# Nanobody variants against a PemK/MazF family toxin

The target is a PemK/MazF family toxin from a type II toxin-antitoxin system of Alphaproteobacteria.

Target sequence: MKRGAVVLAVVPGEYGKPRPAVVVQSNLFIPHHPSIIICPITSELQDTPISRLPVHSTKKNGLHLPSEIMIDKVIALHRKRIGPVIGALDEDTMLQLSRLLATFLGIAG

Starting nanobody: QLQLVESGGGLVQAGGSMRLSCAASRNPAALGIGWHRQAPGKQRELVAKIVFGLIDYADSVKGRFTISRDNTKNTVYLQMNSLKVEDTAVYYCAAIAWDSDPDYWGQGTQVTVSS

Predicted starting complex, target first:
Amino acid sequence: MKRGAVVLAVVPGEYGKPRPAVVVQSNLFIPHHPSIIICPITSELQDTPISRLPVHSTKKNGLHLPSEIMIDKVIALHRKRIGPVIGALDEDTMLQLSRLLATFLGIAG
Amino acid sequence: QLQLVESGGGLVQAGGSMRLSCAASRNPAALGIGWHRQAPGKQRELVAKIVFGLIDYADSVKGRFTISRDNTKNTVYLQMNSLKVEDTAVYYCAAIAWDSDPDYWGQGTQVTVSS
């Protein structure tokens, strides 16, 4: 599991139903850290700039429907909440996601 | 297509034990699997679920029931100990897949606890 992987995860407060999520934690801290930081992915499209990043479904990313990455819902999950890797996002998408996270978290300025 | 088949139900005396099986047509490790039950005249209720590394139980069965998974047999088990008459119900297993709505359900297995 590396930064940019698309995993299934159980996010608290969602009735225990697994959802796709992208790993945004630094690769340096993934192997042994007790938690994994993710952004959930949803097919309930809002088209809200900055807080959502559109992503198409592809074989590589493992998504079944057109989706949005939820930047505003970034969360640390205990490893027991992380299921299988179903795909990975491409480098261009991860660059855009990283920029949006920096903006949303106020670390770019 | 995912199929779920429950087995192991029957008649048991109060205080006894029983193990239910939920056989899946695919590996259940990539799914959430829950056991539900429906007593006569009551609504179906969640009893226990297993999703990845998470296990959860209804308060009414904590300490008496244990859910487990054998991925080599594509089977989820519900071990029921210290059974009570109020545990009498039809027991269903259900899959909680991320891309399915509604969830997949088995046909159910009857559990009858006699005093």

The site on the target combines nonpolar residues (L8, A9, V10, P18, P20, I82, P84, I86) with a loop through Y15, G16 and K17, another carrying H64, and the helical residues K80 and R81. Numbering runs sequentially along each chain and follows no antibody scheme.

Structures and outcomes are all computed rather than measured, with each effect taken from a comparison of predicted interfaces. Every mutation is in the nanobody, and each mutant is built on and compared with the template, the best design so far.

## 1. D99L

D99L, in CDR3, leaves predicted binding about unchanged. Aspartate hydrogen bonds to target H64, whereas leucine lies against target E14, K17 and R19 and forms a backbone hydrogen bond with P18. Binder W98 and D101 also gain backbone hydrogen bonds to target K17. The new contacts bring no net benefit, and the starting design remains the template.

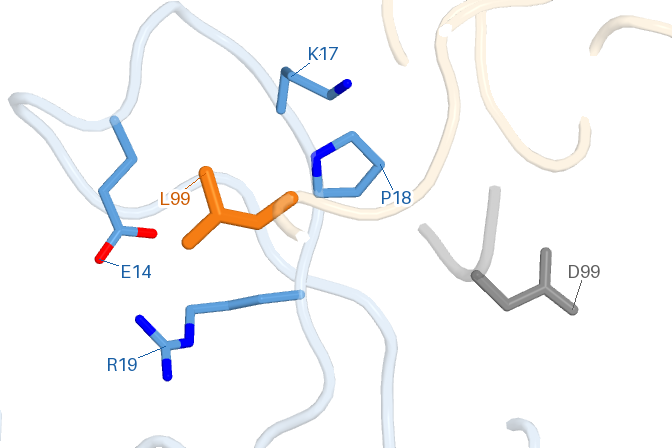
D99L near target E14, K17, P18 and R19, with the old binder laid onto the new pose, the old side chain gray, the new one orange and target residues blue. These views use one predicted model apiece and draw its polar contacts as dashes; the discussion ignores those that don't recur across predictions.

## 2. L54E

L54E, in CDR2, is predicted to be severely damaging. Leucine rests on target V10, K80 and R81, while the mutant cannot be placed reliably. Glutamate might seem suited to two basic neighbors, but their nonpolar stems may matter more here than their charges. L54 stays.

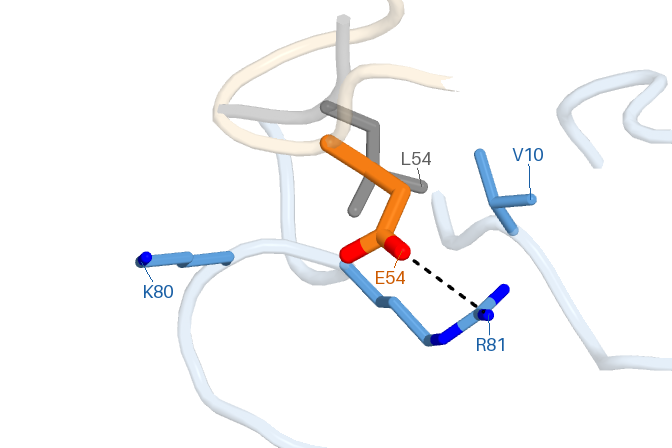
L54E beside target V10, K80 and R81.

## 3. A30V

A30V, in CDR1, is predicted to boost binding. Alanine only grazes target P84, whereas valine reaches target L8. The added nonpolar contact appears to outweigh two losses: binder K49 gives up its hydrogen bond to the target Y15 backbone, and binder V51 leaves target P18. This mutant becomes the template.

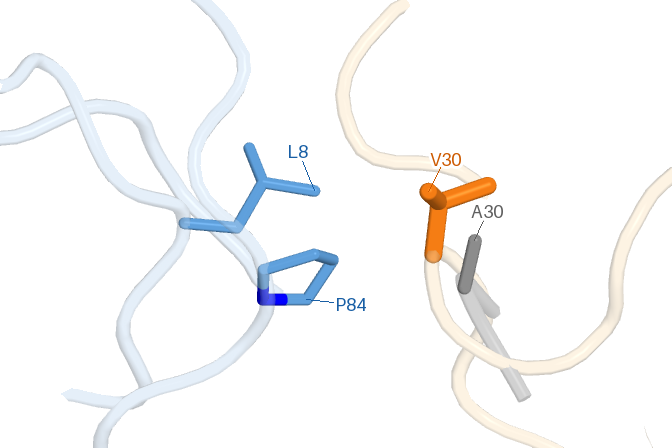
A30V with target L8 and P84.

## 4. F52M+G53E

The CDR2 mutant F52M+G53E scores below the template. Phenylalanine sits among target L8, A9, V10, P18, I82, G83 and P84, while methionine loses A9 and P84 and adds R81. Glutamate keeps glycine's backbone hydrogen bond with target K80 and also leans on that residue. Binder V51 regains target P18, but binder A97 loses a backbone hydrogen bond to target K17. The cost cannot be assigned to either mutation alone, and neither is kept.

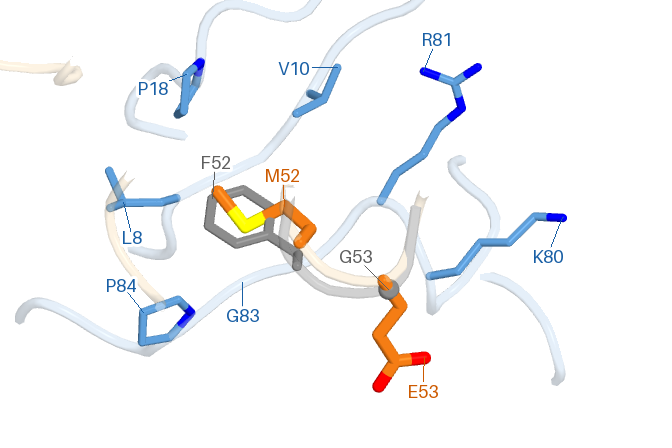
F52M+G53E among target L8, V10, P18, K80, R81, G83 and P84.

## 5. I96K

With I96K, in CDR3, predicted binding is improved. Both side chains lie against target K17, so the contacts do not explain the gain. A flexible chain with a polar tip may suit this spot better than a branched hydrophobic one. The template now carries A30V+I96K.

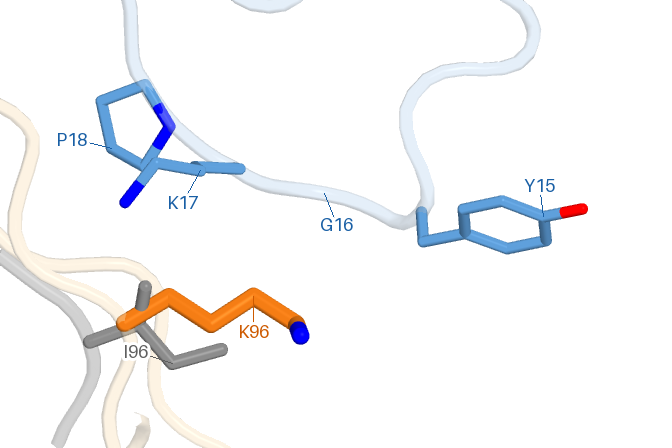
I96K next to target Y15, G16, K17 and P18.

## 6. G32D+F52S

G32D+F52S is a far poorer predicted binder and is dropped. In the template, G32 of CDR1 brushes target G16 and P18, and binder F52 covers the nonpolar patch. The mutant has no dependable placement. Serine removes the aromatic ring, and aspartate adds charge where room may be scarce, so either or both could be responsible.

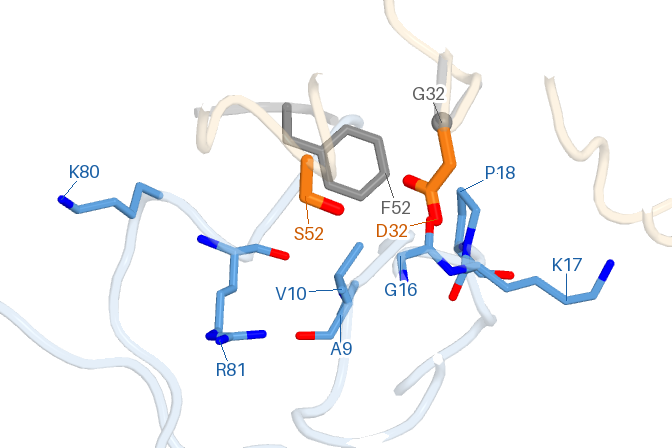
G32D+F52S laid onto the earlier design's pose, with target A9, V10, G16, K17, P18, K80 and R81.

## 7. D99L

D99L, now made on the A30V+I96K template, is predicted to diminish binding sharply. Aspartate here rests against target H64, and with leucine no reliable complex emerges. The same mutation is tolerated in mutant 1, so its effect seems to depend on the surrounding sequence, although the contacts do not show how. D99 is retained.

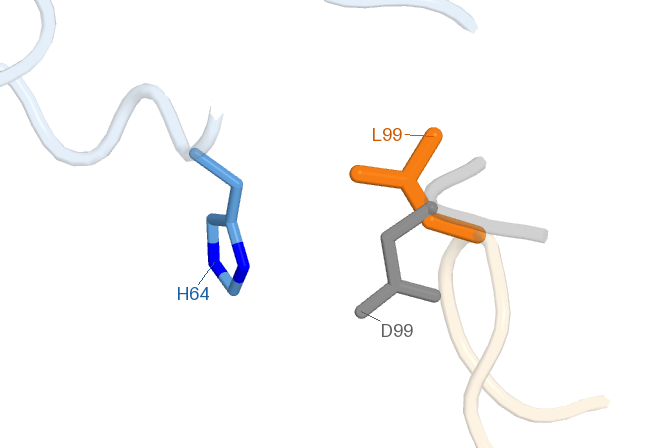
D99L beside target H64.

## 8. V51H

V51H, in CDR2, scores far below the template. Valine touches target V10, while the histidine mutant's position on the target is uncertain. A larger, more polar ring probably fits poorly in this small nonpolar contact. The template keeps V51.

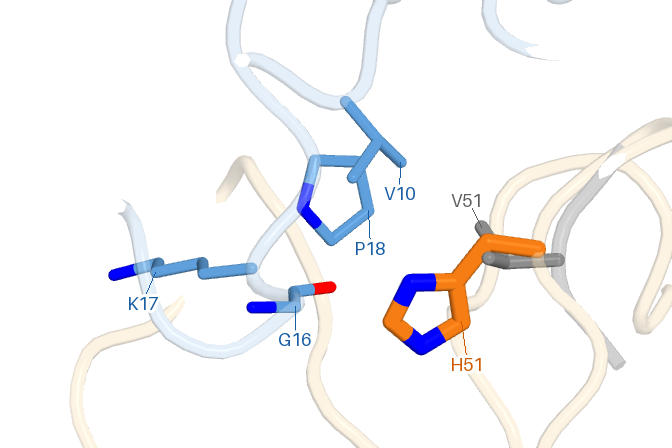
V51H with target V10, G16, K17 and P18.

## 9. F52W

For F52W, predicted binding is greatly reduced. Tryptophan keeps all of phenylalanine's partners and adds a hydrogen bond to the target R81 backbone, while binder W98 gains target L63. However, the backbone hydrogen bond between binder G53 and target K80 disappears. The larger ring may push CDR2 out of its seat, and the mutation is not kept.

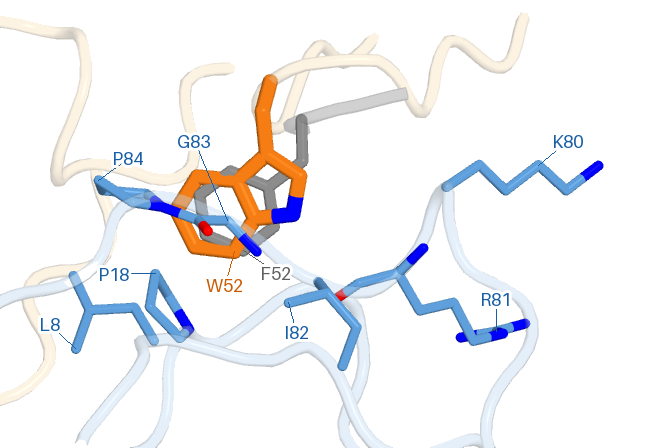
F52W among target L8, P18, K80, R81, I82, G83 and P84.

## 10. D103E

D103E, in CDR3, is predicted to be tolerated, with no clear gain. In the starting design D103 forms a salt bridge with target K17, but on this template neither acid holds a lasting contact, which may explain the indifference. Binder K96 gains a hydrogen bond to the target Y15 backbone, and binder L54 loses target V10. The template stands.

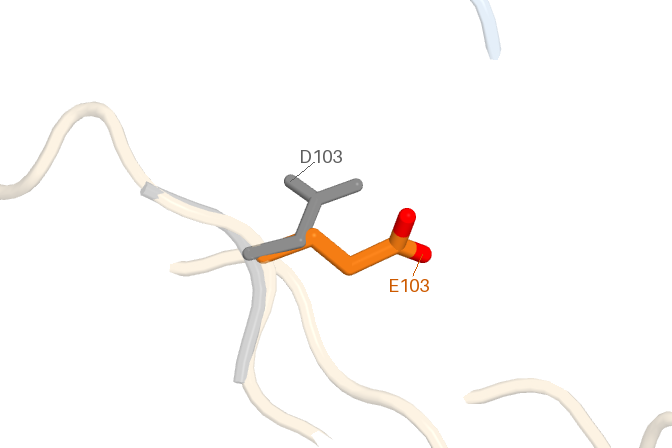
D103E, with no target residue near enough to draw.

## 11. S100T

S100T, also in CDR3, scores about level with the template and is not adopted. Both residues make a backbone hydrogen bond to target K17, an interaction that presumably gains nothing from an extra methyl group.

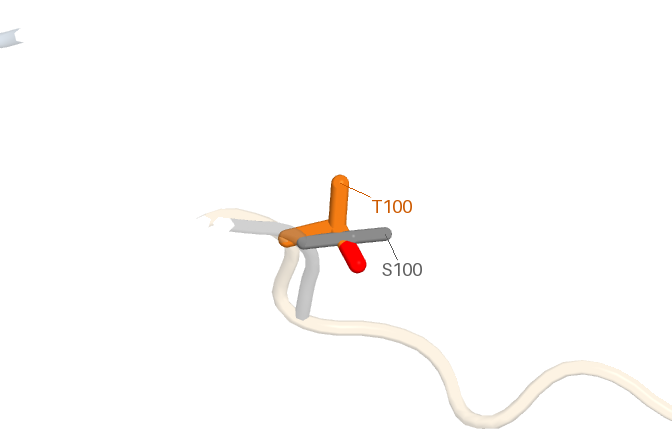
S100T, with no target residue within drawing range.

## 12. V51Y

V51Y is predicted to be highly damaging. Tyrosine preserves valine's contact with target V10 and also reaches target G16, hydrogen bonding to its backbone. These contacts alone do not account for the drop, but together with V51H the result suggests little room for bulk. V51 stays.

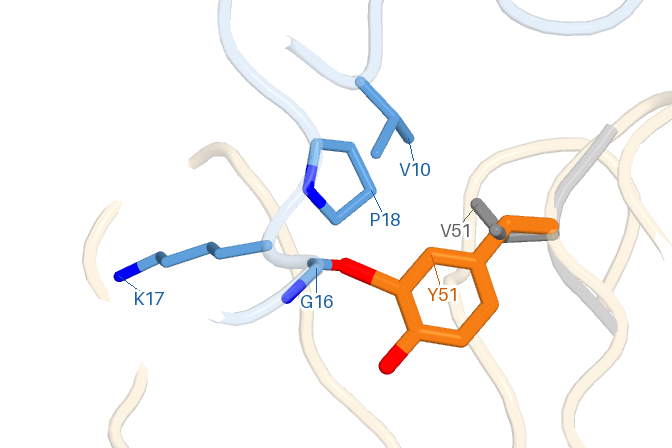
V51Y near target V10, G16, K17 and P18.

## 13. L54Y

Predicted binding is essentially unchanged by L54Y. Where leucine lies across target V10, K80 and R81, tyrosine rests on R81, hydrogen bonds to it and forms a backbone hydrogen bond with K80. Unlike glutamate, both offer a broad uncharged surface, which may be what this position needs. The template keeps leucine.

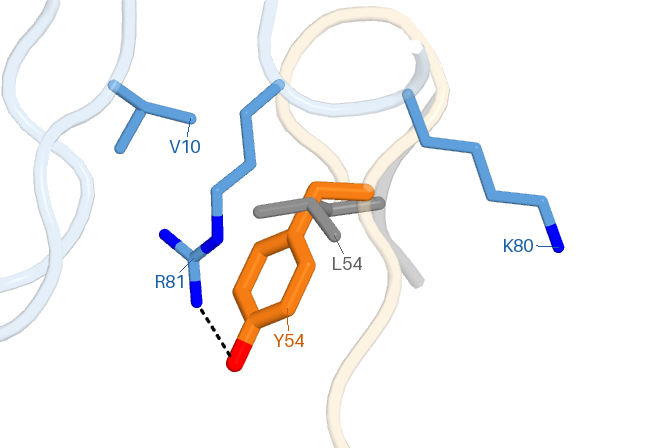
L54Y alongside target V10, K80 and R81.

## 14. K49L

K49L, in CDR2, is neither a better nor a poorer predicted binder. Lysine only skims target Y15 and G16, while leucine settles against G16. Binder L54 gains a backbone hydrogen bond with target K80 and loses target V10. The lysine's charge seems dispensable, but the template is left as it is.

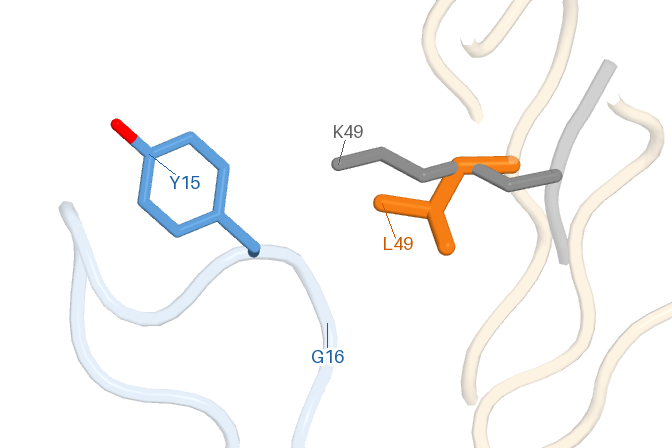
K49L beside target Y15 and G16.

## 15. K49M+V51M

K49M+V51M is predicted to diminish binding greatly and is discarded. Binder M49 makes no stable contact, while M51 keeps target V10 and adds P18. Binder V30 shifts from target L8 to P84, and binder K96 and A97 both lose their hold on target K17. The other mutants at position 51 make its larger side chain the likelier cause, though this pair does not isolate it.

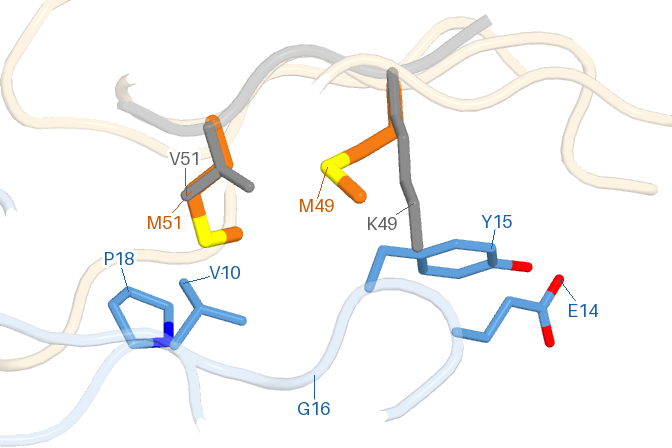
K49M+V51M with target V10, E14, Y15, G16 and P18.

## 16. V30Y+I33V

V30Y+I33V, in CDR1, is predicted to be advantageous. Binder V30 touches only target L8, whereas tyrosine spans L8, P84 and I86. Binder position 33 has no persistent target contact before or after, and binder L54 loses target V10. Wider coverage of nonpolar surface is a plausible reason for the gain, but an indirect contribution from I33V cannot be excluded. Both mutations enter the template.

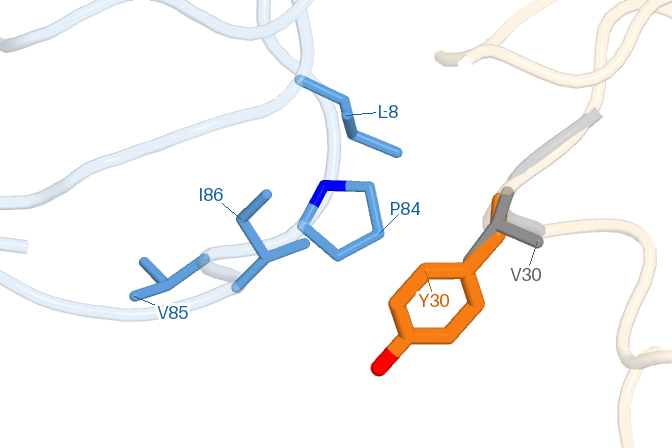
V30Y with target L8, P84, V85 and I86.

## 17. F52V

F52V scores far below the template and is set aside. Valine keeps target V10, I82 and G83 and adds R81, but loses L8, A9, P18 and P84. Binder V51 gains target G16 and P18, and binder L54 regains target V10, while binder A97 loses its backbone hydrogen bond to target K17. The neighbors apparently cannot make up for the missing ring.

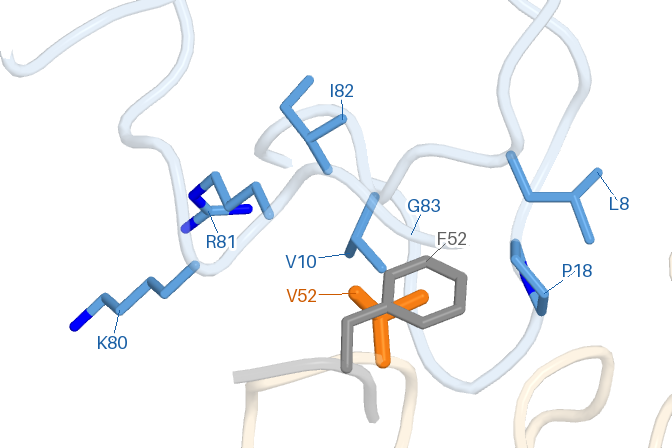
F52V among target L8, V10, P18, K80, R81, I82 and G83.

## The final design

The best design is mutant 16, which differs from the start by A30Y+I33V+I96K. It is a far better predicted binder than the starting nanobody, and its interface is modelled with confidence.

Final sequence: QLQLVESGGGLVQAGGSMRLSCAASRNPAYLGVGWHRQAPGKQRELVAKIVFGLIDYADSVKGRFTISRDNTKNTVYLQMNSLKVEDTAVYYCAAKAWDSDPDYWGQGTQVTVSS

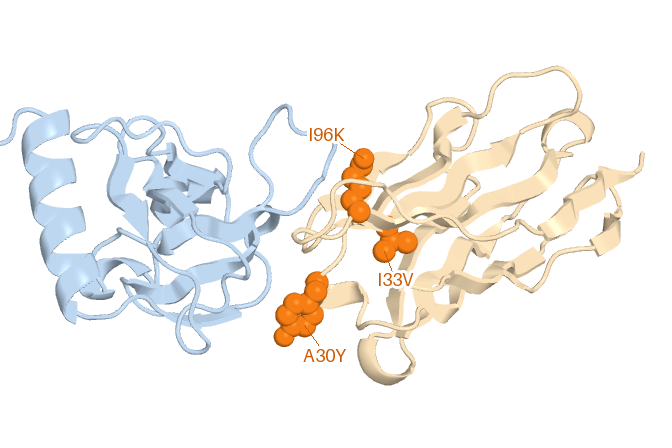
The whole final complex, with the target pale blue, the binder pale orange and the side chains that differ from the start as orange spheres.

## What this target wants from a binder

The predictions favor aromatic coverage of the nonpolar surface around target L8, supplied by all three CDRs. Binder F52 spans target L8 to V10, P18 and I82 to P84, and binder Y30 covers target L8, P84 and I86. Binder W98, which is never varied, lies on target L8, P18, P20, H64 and I86.

Around these rings, the favored CDR2 has a compact valine at 51, a backbone hydrogen bond from 53 to target K80, and leucine or tyrosine at 54 against target R81. In CDR3, lysine is preferred to isoleucine at 96, where it ends up against target Y15 and K17. Binder A97 and S100 hold target K17 through backbone hydrogen bonds, and aspartate is the safer choice at 99, beside target H64. Binder positions 49, 100 and 103 accept the single mutations tried.

The predictions argue against enlarging or shrinking F52, adding bulk at 51 and placing glutamate at 54, even beside basic target residues. They appear to favor a close fit in size and shape over extra contacts, since F52W and V51Y each form a new hydrogen bond yet score far below their template.